Nanobody edits at a helical site on a Bacillaceae regulator

The target was a regulator protein from Bacillaceae, possibly a single domain of it, and the binder was a nanobody.

Target sequence: MNGGNIRLLREEKGMTLNELAAQSGVSKSYISYIERGMQKNPSIAVLEKISTALGIDFIQLIETLNEPVKK

Starting nanobody: QVQLVESGGGLVQAGGSLRLSCAVSGRTFSIDLYGWFRQAPGKEREFVATILRKYDEPLYADSVKGRFTISRDTAKNMVFLQMNSLKIEDTALYYCAVHVKTNEIYYGIADAFNYWGQGTQVTVSS

Co-folded model of the target and the binder:
Amino acid sequence: MNGGNIRLLREEKGMTLNELAAQSGVSKSYISYIERGMQKNPSIAVLEKISTALGIDFIQLIETLNEPVKK
Amino acid sequence: QVQLVESGGGLVQAGGSLRLSCAVSGRTFSIDLYGWFRQAPGKEREFVATILRKYDEPLYADSVKGRFTISRDTAKNMVFLQMNSLKIEDTALYYCAVHVKTNEIYYGIADAFNYWGQGTQVTVSS
């Protein structure tokens, strides 16, 4: 799981960590943990909250999380 | 456009195993997600497992992690659910489902699936 891809998507949408946390109801520290690749298996419920807050398709979110890291 | 036929359900004792199969036919090139759901009597249909076509990466419901495995045979257009360490609460009608790509946005995993099989019954006895 490539959490850095989530950070890029969030930043592309113009959202800070605080804003994503507030809109999703997921803690700032947990989102940061995902983005740094420290959480390898977030729950479906957390992923649904994140997709809703970002305004993106859930399938797009899980594809983004599983895209190979580009260097 | 896409047809799904489940098989492999049946009666099994608690602690036992079953393997479900789903034959997928029709316009399969536009599928980007395969999944299994289940519905127990008097309950809402719940997500069990999903697998991405592109990366072959699975996601599981917390209730089945470590016990169930989703997999695919891409050459045969088959999806499987290996169910181990079965519990009485796993008793349900199990559905195979797929997401065929659309222009719609789906925020929930269940809402994304747009083609469904008729289901195969799994009954776990004590």
């Amino acid at each position: 799981m490539n959490g850095g891809n989530i950070r890029l998507l969030r930043e592309e949408k113009g959202m800070t960590l605080n804003e994503l946390a507030a809109q999703s109801g997921v803690s700032k520290s947990y989102i940061s943990y995902i983005e740094r690749g420290m959480q390898k298996n977030p729950s479906i419920a957390v992923l649904e909250k994140i997709s809703t807050a970002l305004g993106i398709d859930f399938i797009q979110l899980i594809e983004t999380l599983n895209e190979p890291v580009k260097k | 456009q896409v047809q799904l036929v489940e098989s492999g359900g049946g009666l099994v004792q608690a602690g036992g195993s079953l393997r479900l199969s789903c034959a997928v036919s029709g316009r399969t090139f536009s599928i980007d997600l395969y999944g299994w759901f289940r519905q127990a009597p008097g309950k809402e249909r719940e997500f069990v497992a999903t697998i991405l076509r592109k990366y072959d990466e699975p996601l599981y419901a917390d209730s089945v992690k470590g016990r169930f495995t989703i997999s695919r045979d891409t050459a045969k257009n088959m999806v499987f659910l290996q169910m181990n360490s079965l519990k009485i609460e796993d008793t349900a009608l199990y559905y195979c489902a797929v997401h065929v790509k659309t222009n719609e946005i789906y925020y929930g995993i269940a809402d994304a699936f747009n083609y469904w099989g008729q289901g195969t019954q799994v009954t776990v006895s004590s």

The site comprised two helical stretches of the target, one bearing Ile44, Glu48, Ser51 and Thr52, the other Phe58, Ile59, Ile62, Glu63 and Asn66, joined by a loop through Gly55, Ile56 and Asp57. Numbering is sequential along each chain and follows no antibody scheme.

All structures here were modelled, and every effect on binding is a prediction rather than a measurement. Each mutant was made from, and compared with, the best nanobody so far, called the incumbent.

The first mutant changed tyrosine 55 to phenylalanine in CDR2 and tyrosine 106 to glycine in CDR3. Tyr55 had rested against target Glu63, Asn66, Glu67 and Pro68, while Tyr106 made backbone hydrogen bonds with Asp57 and Phe58. Predicted binding was reduced. No reliable pose emerged, but glycine may have loosened the hydrogen-bonded backbone.

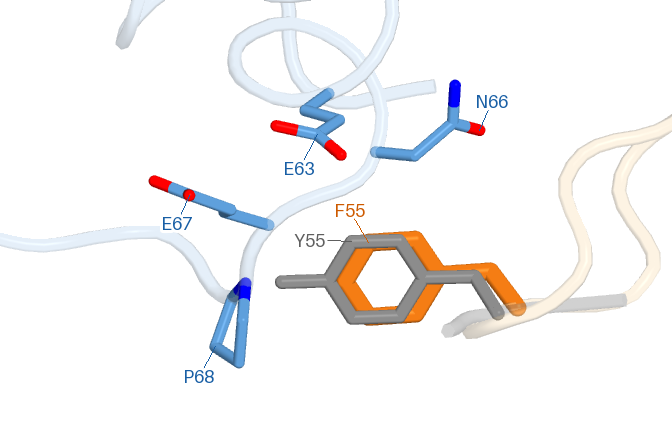
Tyrosine 55 to phenylalanine, with the old side chain gray, the new one orange, and target Glu63, Asn66, Glu67 and Pro68 blue. The close-ups each come from a single predicted structure, whose polar contacts are dashed; the text counts only contacts that most of the models share.

Tyrosine 55 to threonine came next, with alanine 112 to glycine at a CDR3 position touching target Ile59. The pair scored far below the incumbent and could not be placed with confidence. Both edits trimmed contacting side chains, so lost packing was a plausible cause.

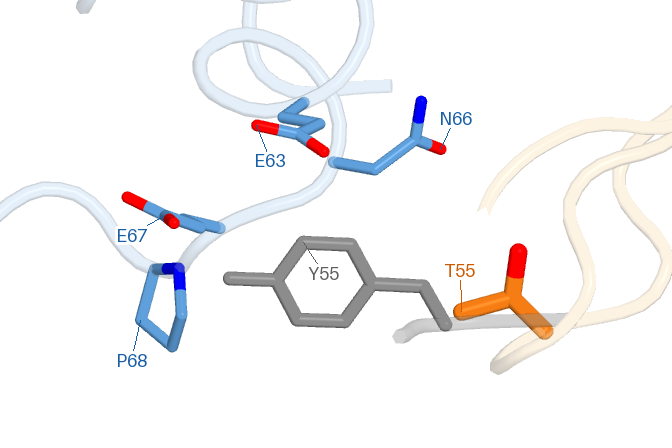
Tyrosine 55 to threonine, beside target Glu63, Asn66, Glu67 and Pro68.

Tyrosine 106 to lysine and alanine 112 to serine revisited the CDR3 contacts with target Asp57, Phe58 and Ile59. Predicted binding was improved, and this mutant became the incumbent. Both positions kept their contacts, while binder Asp32 gained target Ile59 and binder Leu33 lost target Ile62. Lysine may have suited the acidic surroundings, though the two edits were not separated here.

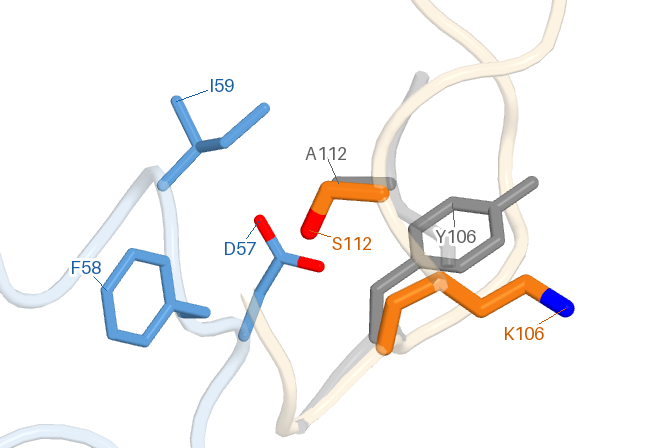
Tyrosine 106 to lysine and alanine 112 to serine, with target Asp57, Phe58 and Ile59.

Glycine 108 to lysine altered a CDR3 residue that only grazed target Glu48 and Phe58. Computed binding went up, and the edit was carried forward. Lys108 lay against Glu48, probably supplying extra contact surface and a complementary charge, although no salt bridge was seen.

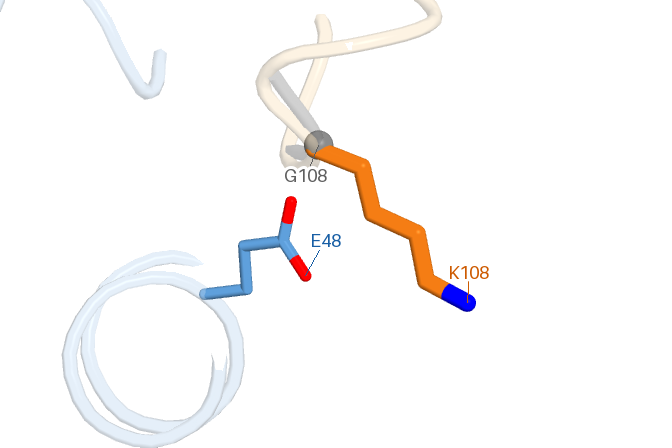
Glycine 108 to lysine, beside target Glu48.

Isoleucine 105 to valine shortened a CDR3 side chain resting on target Asp57. Predicted binding was essentially unchanged, and the incumbent stayed. Valine kept the contact, suggesting that the extra carbon contributed little.

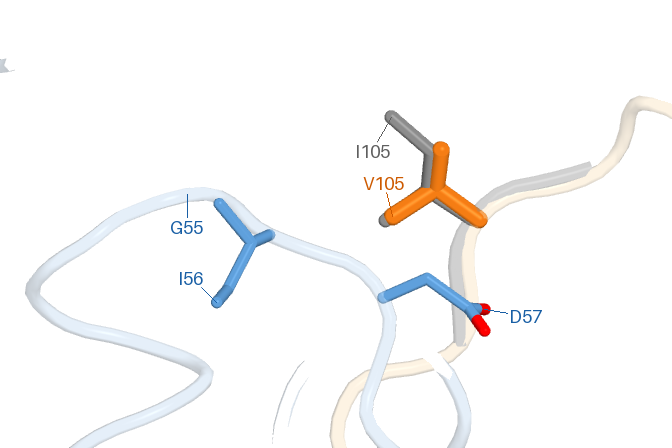
Isoleucine 105 to valine, with target Gly55, Ile56 and Asp57.

Tyrosine 107 to arginine was paired with serine 112 to alanine, beside target Ile59. In CDR3, Tyr107 had covered target Thr52, Gly55 and Ile56 and made a backbone hydrogen bond to Ser51. The mutant was far inferior by the score. Arginine kept all but the Ile56 contact, and alanine still touched Ile59. A flexible, charged chain may have been a poor substitute for the flat ring, though the reversion at 112 could also have mattered.

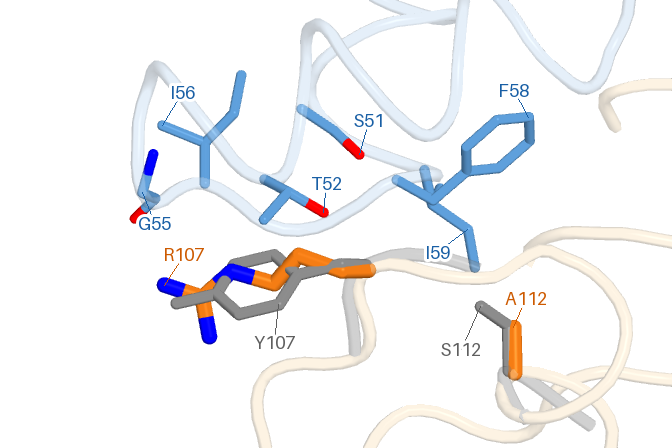
Tyrosine 107 to arginine and serine 112 to alanine, with target Ser51, Thr52, Gly55, Ile56, Phe58 and Ile59.

Serine 112 to arginine, made alone, put a long cation at that same contact with target Ile59. Computed binding went down sharply. Arg112 retained Ile59 and even formed a salt bridge with target Asp57, while binder Tyr55 lost target Pro68. The contacts hardly explained so large a drop; perhaps accommodating the bulk cost more than the ion pair returned.

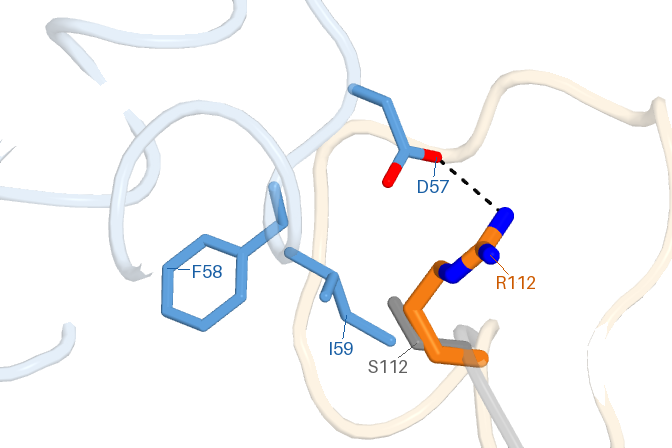
Serine 112 to arginine, near target Asp57, Phe58 and Ile59.

Isoleucine 105 to valine, beside target Asp57, returned with isoleucine 109 to lysine. Ile109, also in CDR3, had nestled against target Ile44 and Phe58, with a backbone hydrogen bond to Glu48. These edits were predicted to destabilize the complex severely, and the pose was uncertain. Since Val105 alone had been neutral, the likely cause was a charge placed against hydrophobic side chains.

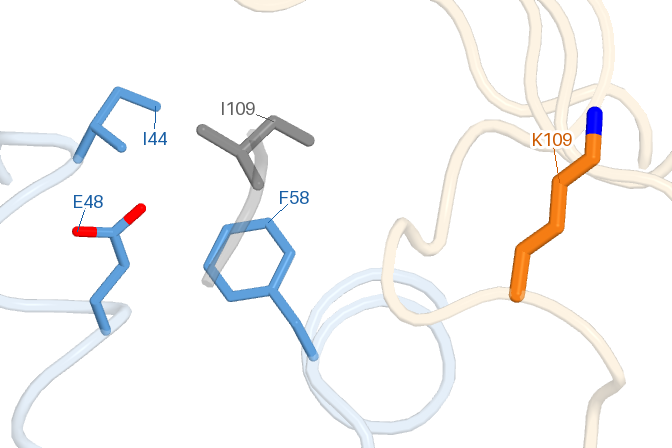
Isoleucine 109 to lysine, overlaid on the incumbent's pose, with target Ile44, Glu48 and Phe58.

Another mutant combined leucine 59 to valine in CDR2 with tyrosine 107 to aspartate. Leu59 had touched target Ile44 and Leu47, and Tyr107 the patch from Ser51 to Ile56. Predicted binding was greatly reduced. Val59 reached only Ile44, and Asp107 gained a hydrogen bond to Thr52 but gave up Gly55 and Ile56. The new bond apparently could not repay the lost packing.

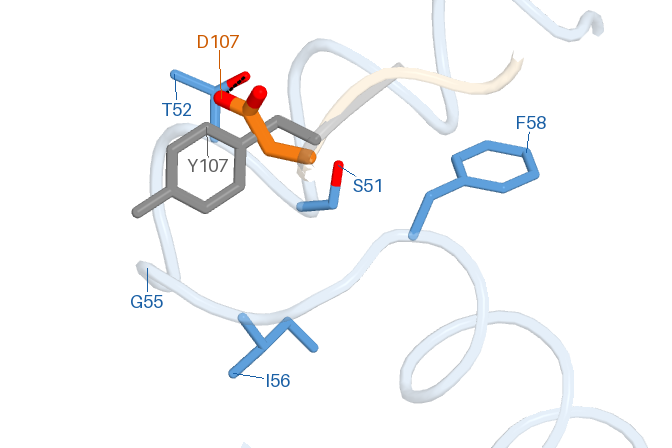
Tyrosine 107 to aspartate, with target Ser51, Thr52, Gly55, Ile56 and Phe58.

Glutamate 57 to phenylalanine changed a CDR2 residue touching target Asn66, while lysine 106 to tyrosine restored the original residue beside target Asp57 and Phe58. The mutant scored about level with the incumbent and was not kept. Phe57 reached target Met1, Ile62 and Asn66, but losses elsewhere, including binder Ile109 against target Ile44, may have offset this. The backbone bonds at 106 persisted with either side chain.

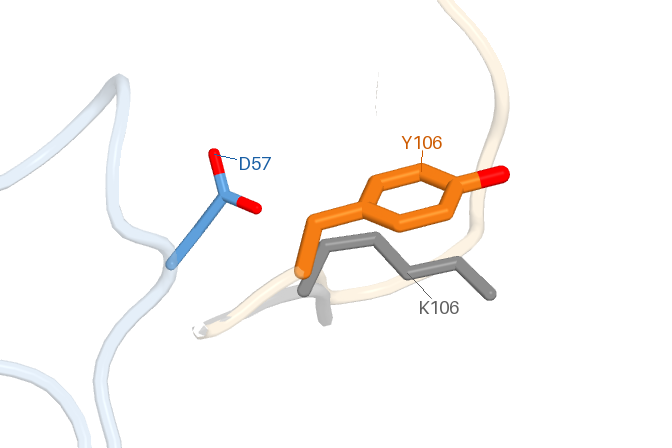
Lysine 106 to tyrosine, beside target Asp57.

Tyrosine 55 to isoleucine was tried with histidine 99 to glycine. Tyr55 still lay along target Glu63, Asn66, Glu67 and Pro68, and His99 in CDR3 touched target Ile59. The result was superior by the score and became the incumbent. Ile55 sat against target Ile62, Glu63 and Asn66, while Gly99 made no lasting contact. Binder Leu52 exchanged target Glu63 for Ile59, and binder Asp32 no longer touched Ile59 or lay near the like-charged Glu63. Better hydrophobic packing and less repulsion may both have helped, but neither edit could be credited alone.

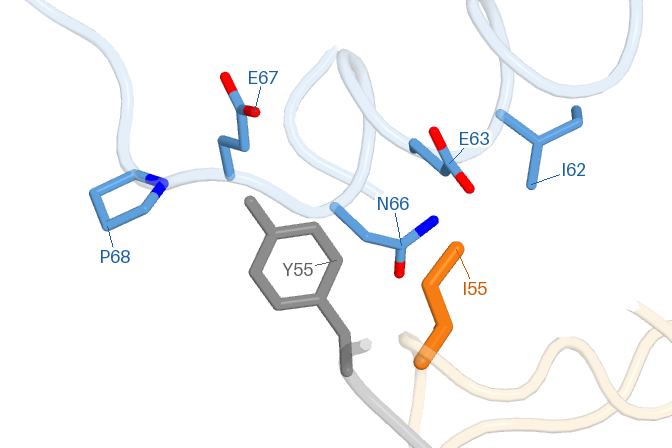
Tyrosine 55 to isoleucine, with target Ile62, Glu63, Asn66, Glu67 and Pro68.

Within CDR3, glutamate 104 to proline accompanied isoleucine 109 to threonine. Glu104 had merely brushed target Asp57, whereas Ile109 engaged Ile44, Glu48 and Phe58. Computed binding fell steeply, with no dependable pose. Threonine may have been too small and polar for that patch, or proline may have distorted the loop.

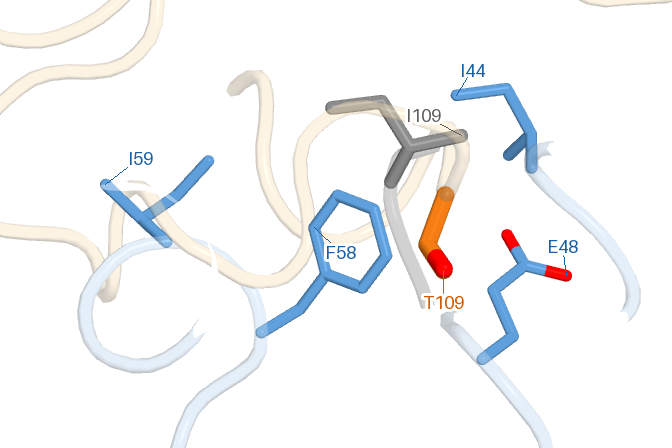
Isoleucine 109 to threonine, overlaid on the incumbent's pose, with target Ile44, Glu48, Phe58 and Ile59.

Leucine 33 to glutamate in CDR1 came with leucine 52 to isoleucine in CDR2. Both leucines had leaned on target Ile59, and Leu52 also on Ile62. The mutant scored far below the incumbent. Its placement was unresolved, but a carboxylate facing Ile59, close to the acidic Glu63, seemed a likelier burden than altered branching at 52.

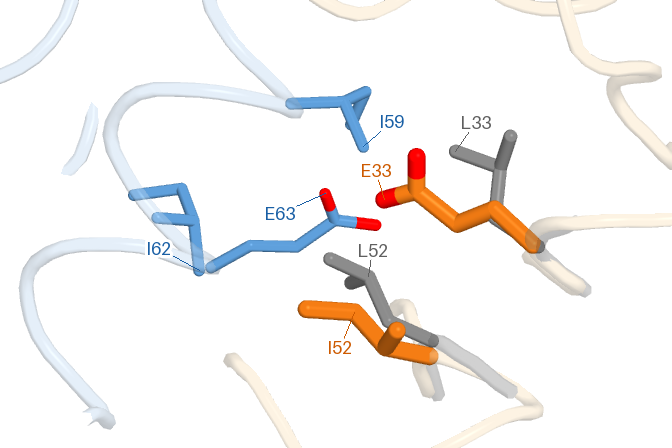
Leucine 33 to glutamate and leucine 52 to isoleucine, overlaid on the incumbent's pose, with target Ile59, Ile62 and Glu63.

Leucine 59 to phenylalanine was joined to tyrosine 107 to asparagine. Leu59 now touched target Ile44 and Ile62, and Tyr107 covered Ser51, Thr52, Gly55 and Ile56. The pair was predicted to destabilize the complex greatly. Phe59 added target Met1, and Asn107 hydrogen-bonded to the Ile56 backbone but packed only against Thr52. Binder Leu52 and Ile55 also lost contacts. Removing the ring at 107 was again a plausible cause, though the larger residue at 59 may have disturbed CDR2.

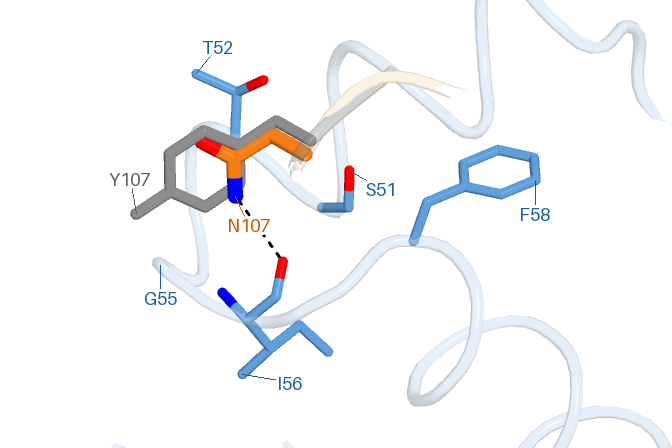
Tyrosine 107 to asparagine, with target Ser51, Thr52, Gly55, Ile56 and Phe58.

Lysine 108 to tryptophan and isoleucine 109 to glutamate changed neighbors that both met target Glu48, with Ile109 also against Ile44 and Phe58. Predicted binding was much reduced, and no trustworthy pose was found. Removing a positive charge and adding a negative one near Glu48 probably compounded the loss of hydrophobic contact at 109.

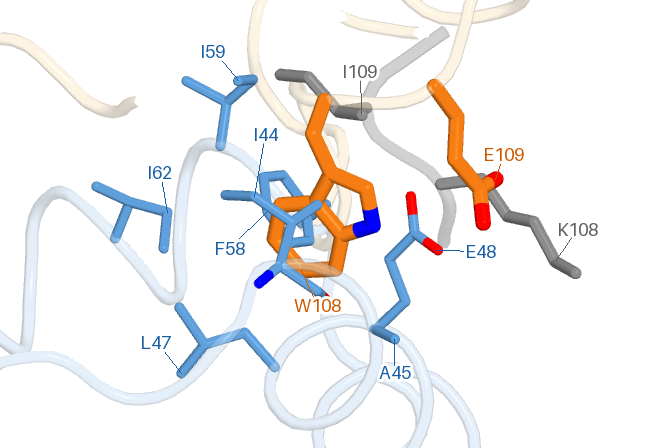
Lysine 108 to tryptophan and isoleucine 109 to glutamate, overlaid on the incumbent's pose, with target residues including Ile44, Glu48 and Phe58.

Leucine 33 to isoleucine and leucine 52 to aspartate altered the pair covering target Ile59 and Ile62. By the score, this mutant was far inferior. Its geometry remained uncertain, but burying aspartate against two isoleucines would be expected to carry a heavy desolvation cost.

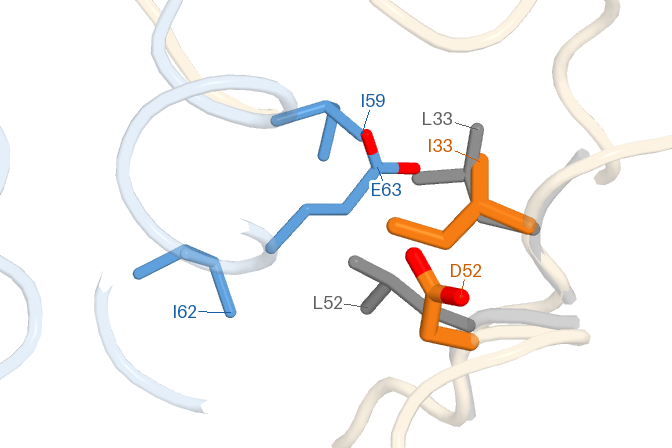
Leucine 33 to isoleucine and leucine 52 to aspartate, overlaid on the incumbent's pose, with target Ile59, Ile62 and Glu63.

Leucine 52 to valine and serine 112 to threonine changed two residues touching target Ile59, the leucine also reaching Ile62. Computed binding held about steady, and the incumbent remained. Both new residues kept Ile59, though Val52 lost Ile62. Modest size changes that preserved the chemistry seemed tolerable here.

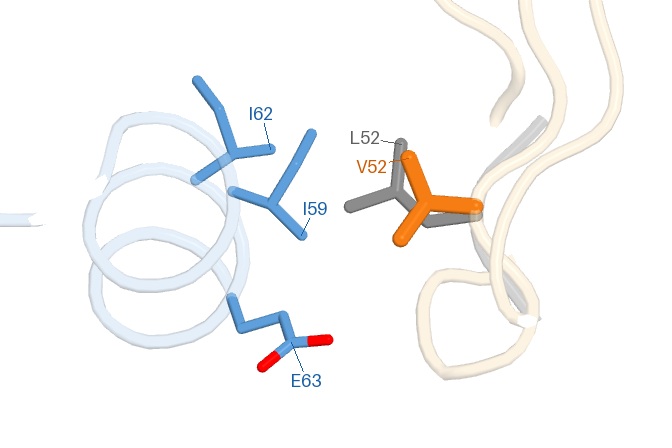
Leucine 52 to valine, with target Ile59, Ile62 and Glu63.

Phenylalanine 29 to serine changed a CDR1 residue with no persistent target contact. Predicted binding was about the same, and the edit was not adopted. Serine made no lasting contact either, consistent with a position outside the interface.

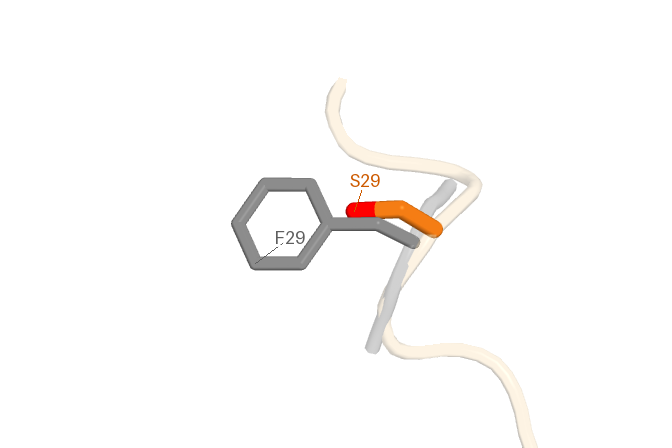
Phenylalanine 29 to serine, with no target residue near enough to draw.

The best design overall carried five edits: tyrosine 55 to isoleucine, histidine 99 to glycine, tyrosine 106 to lysine, glycine 108 to lysine and alanine 112 to serine. It scored far above the start. Its interface, modelled with moderate confidence, also included a salt bridge between binder Lys101 and target Glu63.

Final nanobody: QVQLVESGGGLVQAGGSLRLSCAVSGRTFSIDLYGWFRQAPGKEREFVATILRKIDEPLYADSVKGRFTISRDTAKNMVFLQMNSLKIEDTALYYCAVGVKTNEIKYKIADSFNYWGQGTQVTVSS

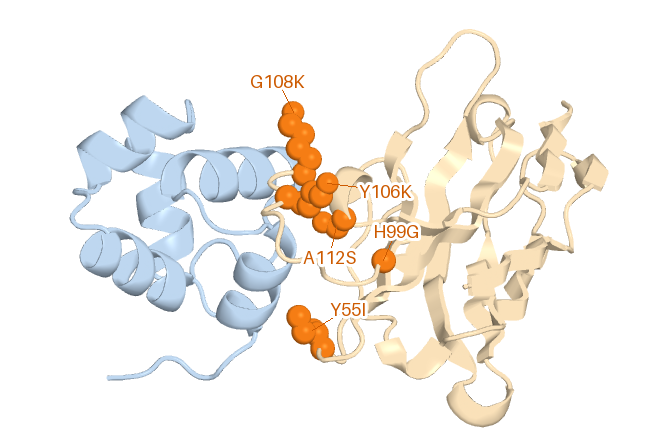
The whole final complex, with the target pale blue, the binder pale orange and side chains that differ from the start as orange spheres.

For this target, the predictions favored a CDR3 with backbone hydrogen bonds at 106, 107 and 109, a tyrosine at 107 spread from target Ser51 to Ile56, and an isoleucine at 109 against target Ile44 and Phe58. Every mutant replacing Tyr107 or Ile109 scored far lower, although each carried a second edit. Lysine at 108, beside target Glu48, gave the only predicted gain traced to a single edit. Around this core, the models favored aliphatic side chains at binder positions 33, 52, 55 and 59, covering target Ile44, Ile59 and Ile62, and a small residue such as serine or threonine at 112.

The predictions argued against acidic residues at 33 or 52, charged or polar ones at 109, arginine at 112, and trading the ring at 107 for a hydrogen bond. Glycine at 106 or 112 was also suspect, though never tested alone. Broadly, they favored keeping the target's hydrophobic side chains covered by nonpolar partners, with positive charge beside its acidic residues only where it fitted.